# Substitutions in a nanobody directed at a Rieske domain protein

The starting design is a nanobody of 120 residues with no reliably predicted position on its target, a Rieske domain-containing protein from Alphaproteobacteria.

Target sequence: MNTDAASYIPLLPLADMPDGSVLAVEAAGRSIMLCHFEGRIHALDNMCSHAQEPLACGRMRLGWIACPAHGARFDLETGEALTGPASDPIATYAVRVVDGMIEVAI

Starting nanobody: EVQLVESGGGLVKPGGSLRLSCAASGFTISDYAMAWFRQAPGKEREFVSAISKGGTIEYADSVKGRFTISRDNAKNSLYLQMNSLRAEDTAVYYCAAFRVTESGTVRSYWGQGTLVTVSS

The two are predicted to dock like this:
């Protein structure tokens, strides 16, 4: 019997995702945004809760990502909408880096 | 269409060596991050080693000093040299490739695996 507490999916080596970069990943039927900010990897839904637009093409600054449609900003750690027009948070996912490989639990 | 085909698995005694190969077709491996993973029966798939797109090599702690990853761009192939094999290295070994698309989307592609059995 498989007794894993969480099922992590390997995505790519950390060395291929420089600090400051944002990538979209398709995993387990979901579009997930990875953000490398100040030495940490964050994983969030790749969909703005207001505009239904992908976030991975947005601008990342100061610990948030801005939706390219209308500029709604989401906190990288919590997924909370920091500015309008969005008001609902986006989901976050557990992420780990093991031996230089980025992995996400969905 | 991307294909990854692993070979070189087999039965080996503890302390022995094996060399795994992964032949890629449908893409040029030098443009991709390439990796080896393994899965023992009843266990979660685990990372073994990788060469990033930029050429950075990583190893799991459990295989450092015993395993060597390499690639041959002319043969479009990835290799894993496994020395000083132990019973706990018994697993199906998978070759994987990671592609970043023009839109920034990351996708993974996997081979079907080759079995390595380390047993006296």
């Amino acid at each position: 019997m498989n007794t894993d507490a969480a099922s992590y999916i390997p995505l790519l080596p950390l060395a291929d995702m420089p600090d400051g970069s944002v990538l979209a990943v398709e995993a387990a039927g979901r579009s997930i945004m990875l953000c490398h900010f100040e030495g940490r990897i964050h994983a969030l839904d790749n969909m703005c809760s207001h505009a239904q637009e992908p976030l991975a093409c947005g601008r990342m600054r100061l610990g948030w990502i801005a939706c390219p449609a209308h500029g709604a900003r989401f906190d990288l750690e919590t997924g909370e909408a920091l500015t309008g027009p969005a008001s609902d948070p986006i989901a976050t996912y557990a992420v780990r880096v093991v031996d230089g490989m980025i992995e996400v639990a969905i | 269409e991307v294909q990854l085909v692993e070979s070189g698995g087999g039965l080996v005694k503890p302390g022995g060596s094996l060399r795994l190969s992964c032949a890629a077709s449908g893409f040029t491996i030098s443009d991709y991050a390439m990796a080896w993973f393994r899965q023992a029966p009843g266990k979660e798939r685990e990372f073994v080693s990788a060469i990033s797109k930029g050429g950075t090599i990583e190893y799991a702690d459990s295989v450092k000093g015993r395993f060597t990853i390499s690639r041959d761009n002319a043969k479009n192939s990835l290799y894993l040299q496994m020395n000083s094999l132990r019973a706990e290295d018994t697993a199906v070994y998978y070759c994987a490739a990671f592609r970043v698309t023009e839109s920034g989307t990351v996708r993974s592609y996997w081979g079907q695996g080759t079995l390595v059995t380390v047993s006296s």

All structures and binding outcomes here are computed predictions, and none has been measured experimentally. Residues are numbered sequentially along each chain, not by an antibody scheme. Each step makes substitutions in the binding loops (CDR1 to CDR3) of the running best and is compared with it.

## 1. E58Y and F98K

The binder's Glu58 in CDR2 becomes tyrosine and its Phe98 in CDR3 becomes lysine; neither original residue has an assignable contact. The variant is predicted to bind worse and is dropped. Its placement is also uncertain, so the effect of gaining one aromatic ring cannot be separated from that of losing another.

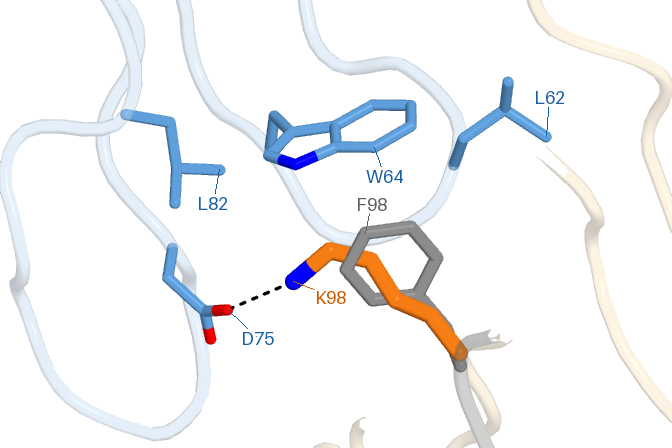
F98K, with the old binder laid onto the new pose, showing the old side chain in gray, the new in orange, and target Leu62, Trp64, Asp75 and Leu82 in blue. Only one of the repeated predictions is pictured each time, with dashes for its possible hydrogen bonds; the text goes by what most predictions agree on, which may be fewer bonds.

## 2. S52N and V106Y

Asparagine replaces Ser52 in CDR2 and tyrosine replaces Val106 in CDR3, enlarging two residues whose partners are unknown. Together they are predicted to impair binding, and the starting design stays. No dependable contacts emerge to explain the result.

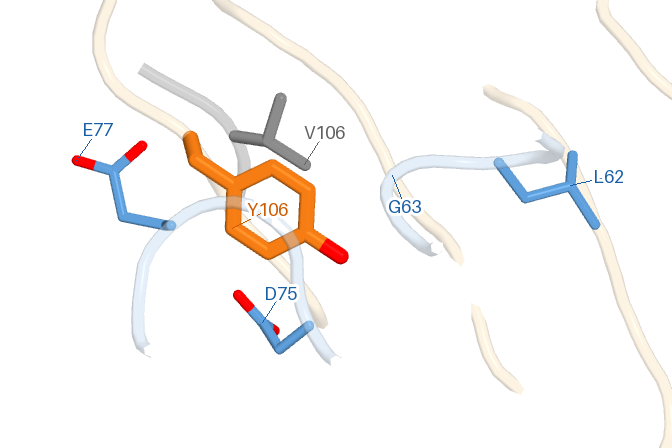
V106Y near target Leu62, Gly63, Asp75 and Glu77, with the old binder laid onto the new pose.

## 3. A33L and K53V

Ala33 in CDR1 grows to leucine, while Lys53 in CDR2 loses its charge by becoming valine. Neither has an established partner. The modelled interface deteriorates, and both substitutions are discarded. The added hydrophobic surface does not settle the nanobody on any site.

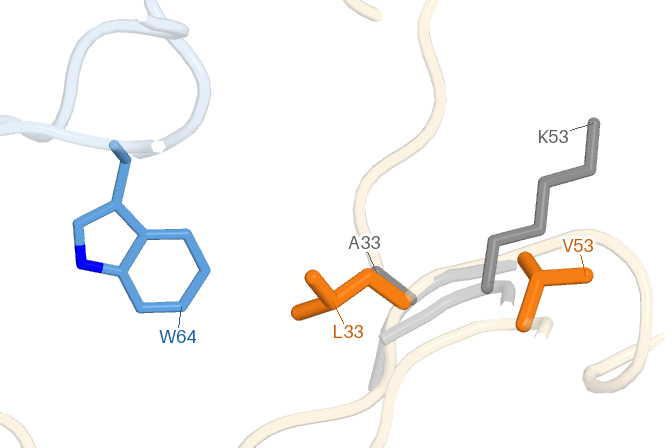
A33L and K53V near target Trp64, with the old binder superposed on the new pose.

## 4. A33V

The binder's Ala33, still without a defined contact, changes alone to the branched valine. Binding is predicted to be worse, so alanine remains. The loss belongs to this substitution, although the complex is too uncertain to suggest a cause.

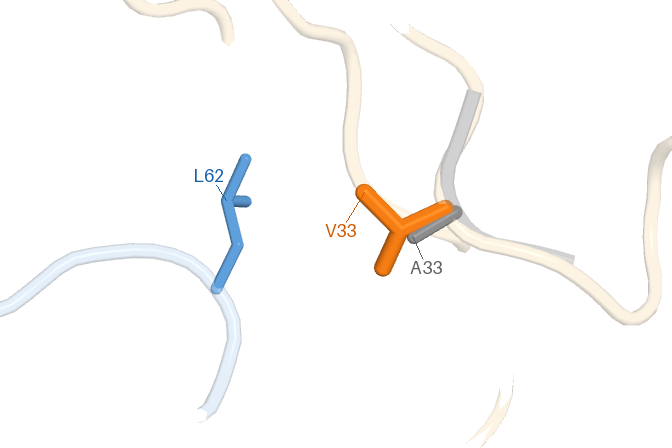
A33V beside target Leu62, with the old binder laid onto the new pose.

## 5. T56F

Phenylalanine puts an aromatic ring in place of Thr56, a small polar CDR2 residue with no known partner. The substitution is predicted to impair binding and is not kept. The nanobody's position stays unresolved, leaving the result unexplained.

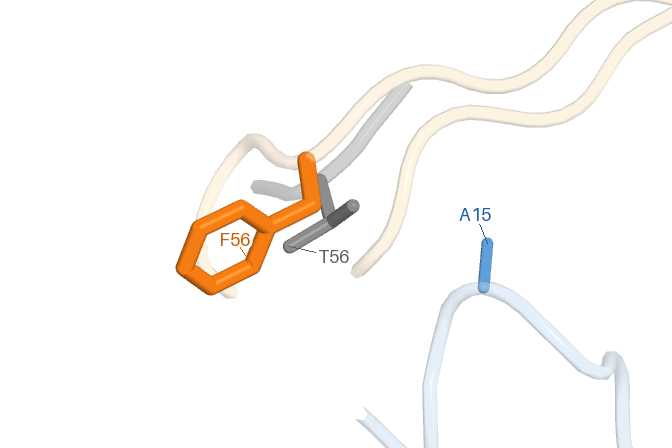
T56F beside target Ala15, with the old binder superposed on the new pose.

## 6. V106F

Val106 in CDR3, whose contacts remain undefined, becomes phenylalanine. This variant is predicted to bind worse and is set aside. It has no trustworthy pose, but together with step 2 it hints that an aromatic ring suits this position less well than valine.

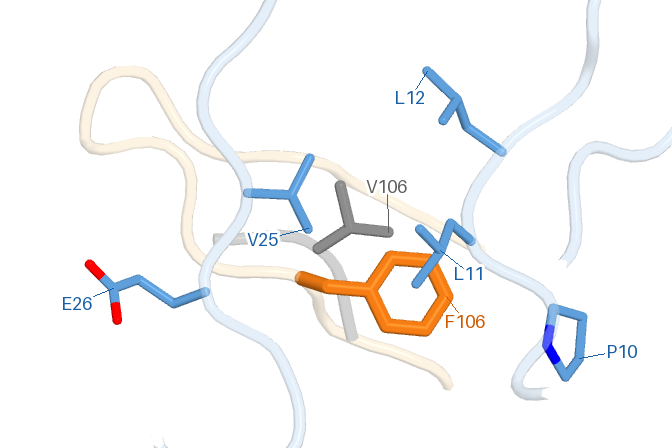
V106F with target Pro10, Leu11, Leu12, Val25 and Glu26, the old binder laid onto the new pose.

## 7. A33K

A long, positively charged lysine replaces the binder's Ala33, which has yet to show a partner. The modelled interface deteriorates, and the starting design is still the running best. No contacts can be assigned, but leucine, valine and lysine are all larger than alanine, so size may be the shared difficulty.

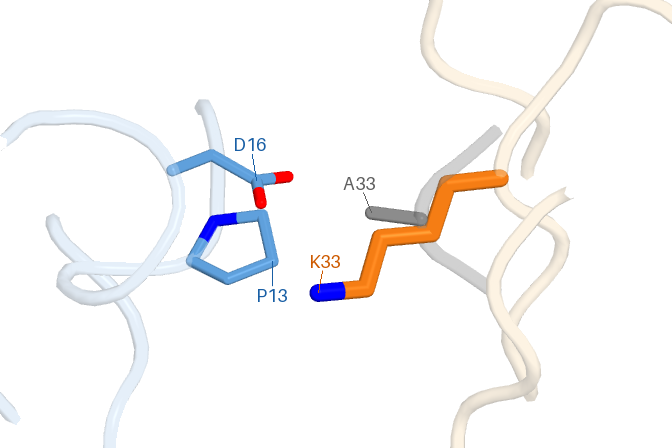
A33K with target Pro13 and Asp16.

## 8. V100I and G104R

Within CDR3, Val100 lengthens to isoleucine and Gly104 becomes arginine; neither has a defined contact beforehand. The variant is predicted to bind better and becomes the running best.

The nanobody now has an interpretable pose. Its Ile100 rests against target Leu12 and Leu23. Its Arg104 forms a main-chain hydrogen bond with the backbone of target Ala24 and also bonds to the backbone of target Ala56. Hydrophobic packing beside directional hydrogen bonds plausibly holds the loop in register, though neither substitution can be credited alone.

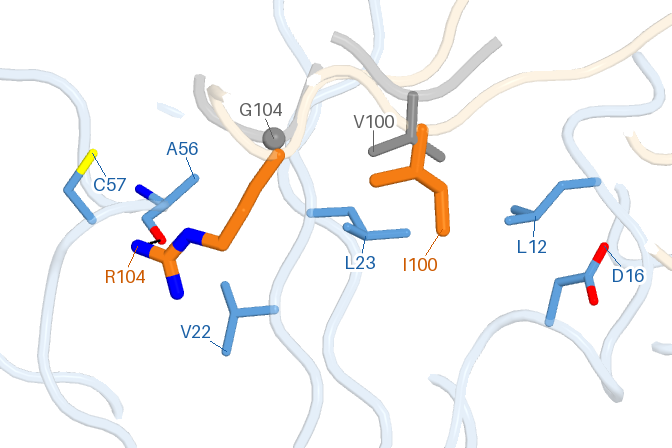
G104R and V100I with target Leu12, Asp16, Val22, Leu23, Ala56 and Cys57.

## 9. R107K

Arg107 in CDR3, which makes no persistent contact with the target, is exchanged for lysine. Predicted binding is essentially unchanged, and the running best keeps arginine. Lysine finds no lasting partner either, as might be expected of an exchange that preserves charge outside the contact surface.

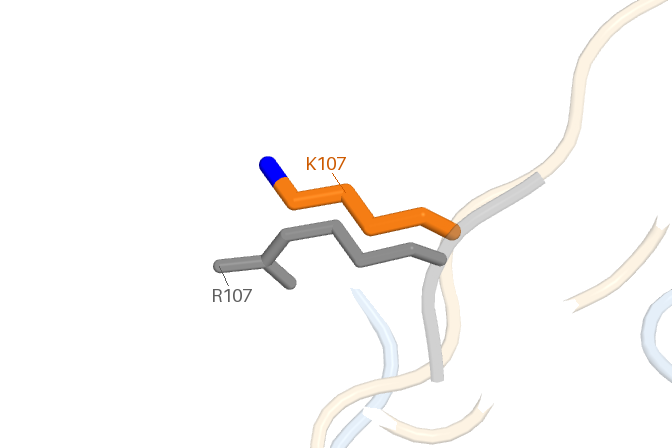
R107K, with no target residue near enough to be drawn.

## 10. A50Y and G54A

In CDR2, Ala50, which grazes target Met101, becomes tyrosine, and Gly54, in marginal contact with target Asp16, becomes alanine. The modelled interface deteriorates sharply, and the pair is rejected. The nanobody loses its defined position. Tyrosine may be too large for the space, or the loop may need the backbone freedom of glycine; this step cannot distinguish the two.

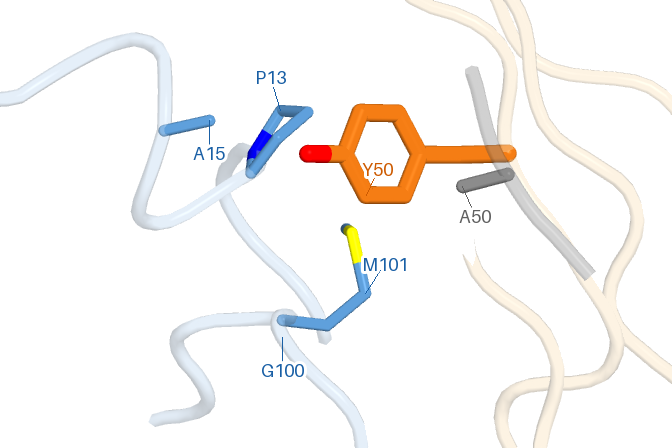
A50Y with target Pro13, Ala15, Gly100 and Met101.

## 11. A33L and G54D

The binder's Ala33, now lying against target Pro13, becomes leucine, and its Gly54, at the edge of target Asp16, becomes aspartate. The variant is predicted to bind much worse and is discarded. Its pose is no longer reliable. Leucine could crowd the proline, while the new aspartate could repel the target's, and either might be enough.

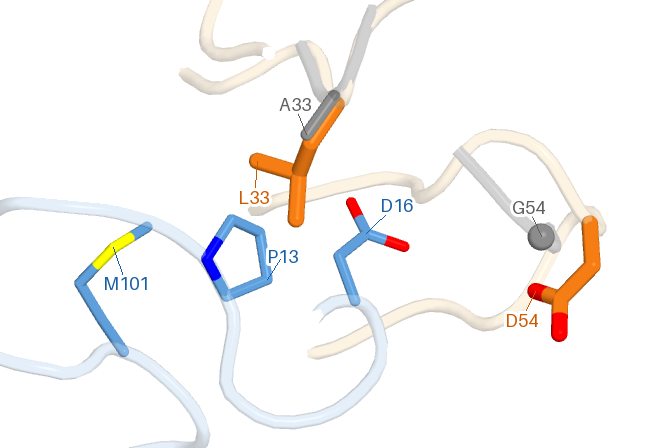
A33L and G54D with target Pro13, Asp16 and Met101, the variant laid onto the earlier design's pose.

## 12. R104G and T105R

These substitutions shift an arginine one place along CDR3. Arg104, hydrogen-bonded to the backbone of target Ala24 and Ala56, reverts to glycine, and Thr105, which touches target Ala24, becomes arginine. The shift is predicted to impair binding and is not adopted. Placement becomes uncertain even with the binder's Ile100 present. Since net charge is unchanged, the exact location of these side chains appears to matter.

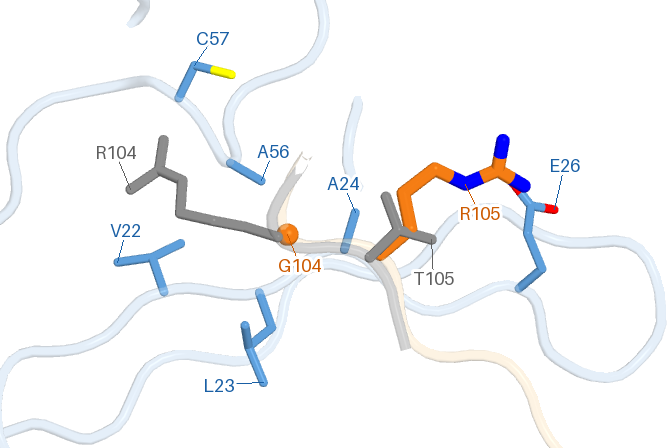
R104G and T105R with target Val22, Leu23, Ala24, Glu26, Ala56 and Cys57.

## 13. R99H

Histidine replaces Arg99, a CDR3 residue with no consistent target partner. The modelled interface improves greatly, and the substitution joins V100I and G104R in the running best.

The histidine has no consistent partner either, but its binder neighbour Phe98 gains a contact with target Pro10. A shorter, largely neutral side chain may let the loop present that ring more favorably. The effect seems indirect, and the contacts do not establish its mechanism.

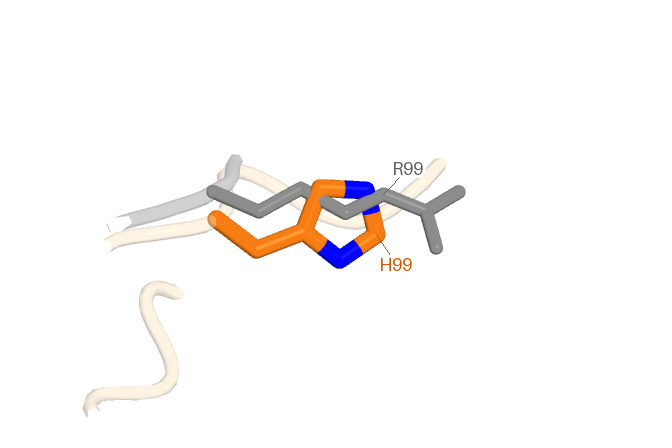
R99H, with no target residue within drawing distance.

## 14. A33V

Valine again replaces the binder's Ala33, this time in a design where the alanine sits on target Pro13. Binding is predicted to be far worse, and alanine is retained. This substitution alone costs the nanobody its defined pose. The likely reading is a close fit against the proline with room for only a methyl group, in keeping with every larger residue tried here.

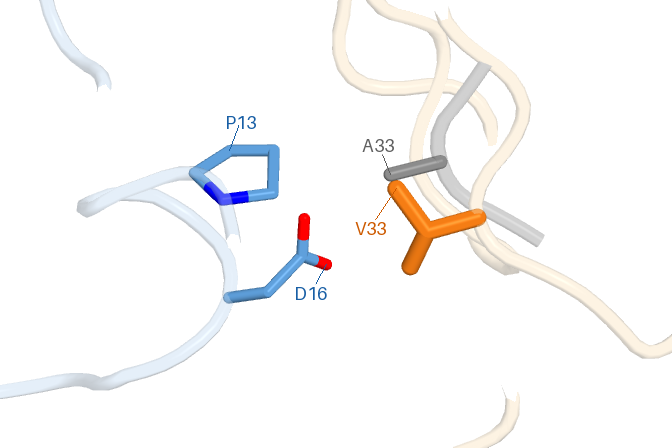
A33V with target Pro13 and Asp16.

## 15. R104G and R107S

The binder's Arg104, bonded to the backbone of target Ala24 and Ala56, becomes glycine, and its unengaged Arg107 becomes serine. The variant is predicted to bind worse, so both arginines stay.

Gly104 preserves the bond to target Ala24, which needs only main-chain atoms, but loses the one to target Ala56. The serine makes no stable contact. Lost side-chain interactions, a more flexible loop or reduced positive charge could each contribute.

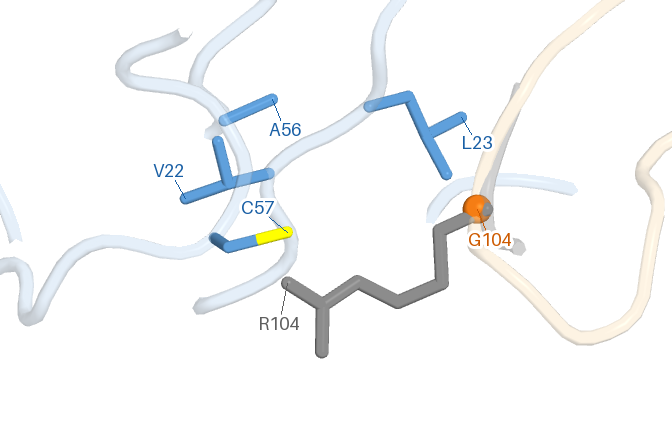
R104G with target Val22, Leu23, Ala56 and Cys57.

## 16. E58N

Glu58 in CDR2, which only brushes target Asp99, is changed to asparagine. The substitution is predicted to improve binding and is carried forward.

The binder's Asn58 now settles against target Asp99, probably because a neutral amide can approach a carboxylate that repels glutamate. Elsewhere, binder Phe37 loses contact with target Met101, and binder Arg104 loses its bond to target Ala56, which suggests that this bond is dispensable.

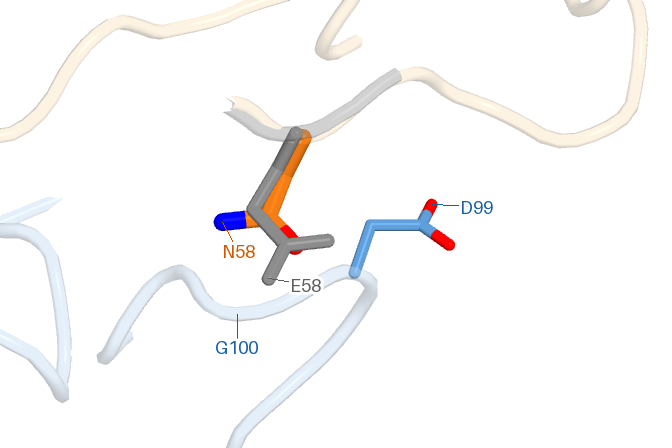
E58N with target Asp99 and Gly100.

## 17. S52M

Ser52 in CDR2 lies against target Pro13 and is replaced by the longer, nonpolar methionine. The modelled interface deteriorates markedly, and serine is kept.

Methionine still touches the proline, but binder Lys53 and Gly54 lose their backbone hydrogen bonds to target Asp16, and binder Thr56 leaves target Ala15. In exchange, the binder's Phe37 meets target Met101, its Phe98 reaches target Pro13, and its Glu44 forms a salt bridge with target Arg96. The extra bulk seems to lever CDR2 off the target's helix, at a cost these gains do not repay.

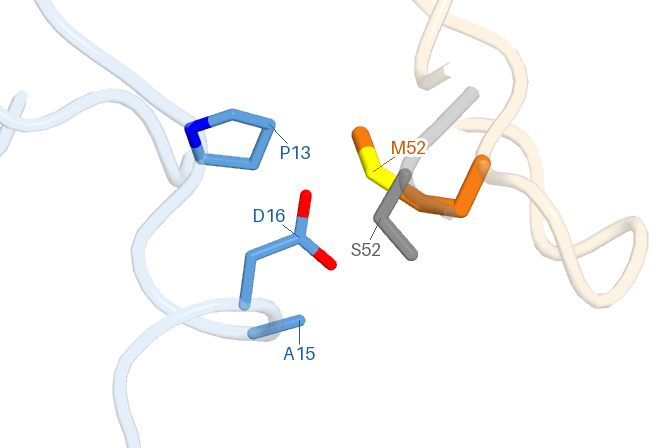
S52M with target Pro13, Ala15 and Asp16.

## 18. I100H

Ile100 in CDR3, nestled against target Leu12, Asp16 and Leu23, becomes histidine. The variant is predicted to bind much worse and is dropped.

Histidine only skims those residues. The binder's Phe98 trades target Pro10 for Met101, and its Val106 loses target Leu23, although its Arg104 regains the bond to target Ala56 and its Thr105 meets target Ala24. A flat, polar ring is probably a poor match for two leucines, and the disturbance appears to spread along the loop.

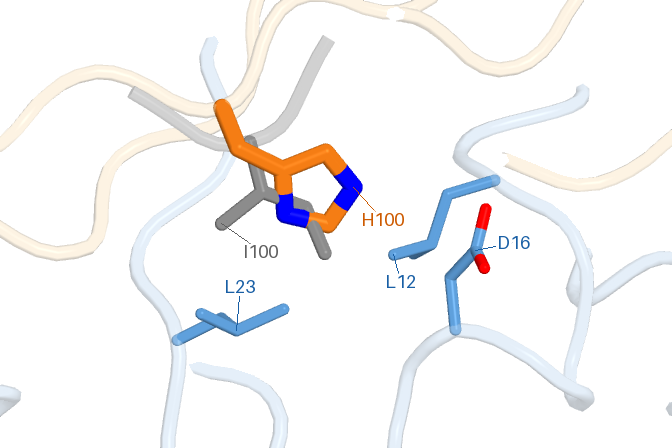
I100H with target Leu12, Asp16 and Leu23.

## The resulting design and what the target favors

The best design overall carries E58N, R99H, V100I and G104R. It is predicted to bind far better than the starting nanobody, with moderate confidence in the modelled interface.

Final sequence: EVQLVESGGGLVKPGGSLRLSCAASGFTISDYAMAWFRQAPGKEREFVSAISKGGTINYADSVKGRFTISRDNAKNSLYLQMNSLRAEDTAVYYCAAFHITESRTVRSYWGQGTLVTVSS

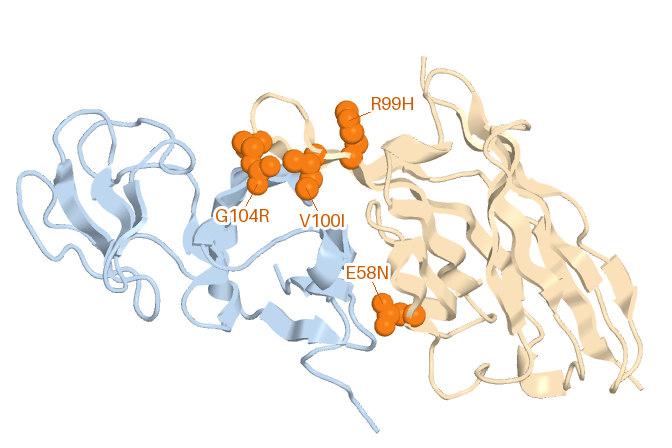
The whole final complex, with the target in pale blue, the binder in pale orange, and side chains that differ from the start as orange spheres.

The predictions favor a binder that covers the target's exposed hydrophobic strand residues with CDR3. Binder Phe98 lies over target Pro10, Leu11 and Leu12, while binder Ile100 and Val106 share target Leu12 and Leu23, the valine also reaching target Val25. Aliphatic side chains appear to suit positions 100 and 106. The backbones of binder Arg104 and Val106 pair with target Ala24, and the arginine also rests on target Leu23, though its contribution is never tested alone. Histidine is strongly preferred to arginine at binder position 99, despite making no lasting contact.

Around target Pro13 and the adjoining helix, the predictions favor small residues. Binder Ala33 and Ser52 fit against the proline, apparently letting the backbone of binder Lys53 and Gly54 bond to target Asp16 and binder Thr56 meet target Ala15. Near target Asp99, neutral asparagine is preferred to glutamate at binder position 58; binder Asp61 leaves a like charge nearby whose removal is untested. Framework aromatics complete the surface, with Phe37 and Trp110 on target Pro10 and Phe47 on target Asp99 and Met101.

The same predictions argue against added bulk at binder positions 33 and 52, a polar ring at 100 and a negative charge at 58. Less firmly, they disfavor aromatic rings at 106, glycine at 104, and enlarging positions 50 and 54 together.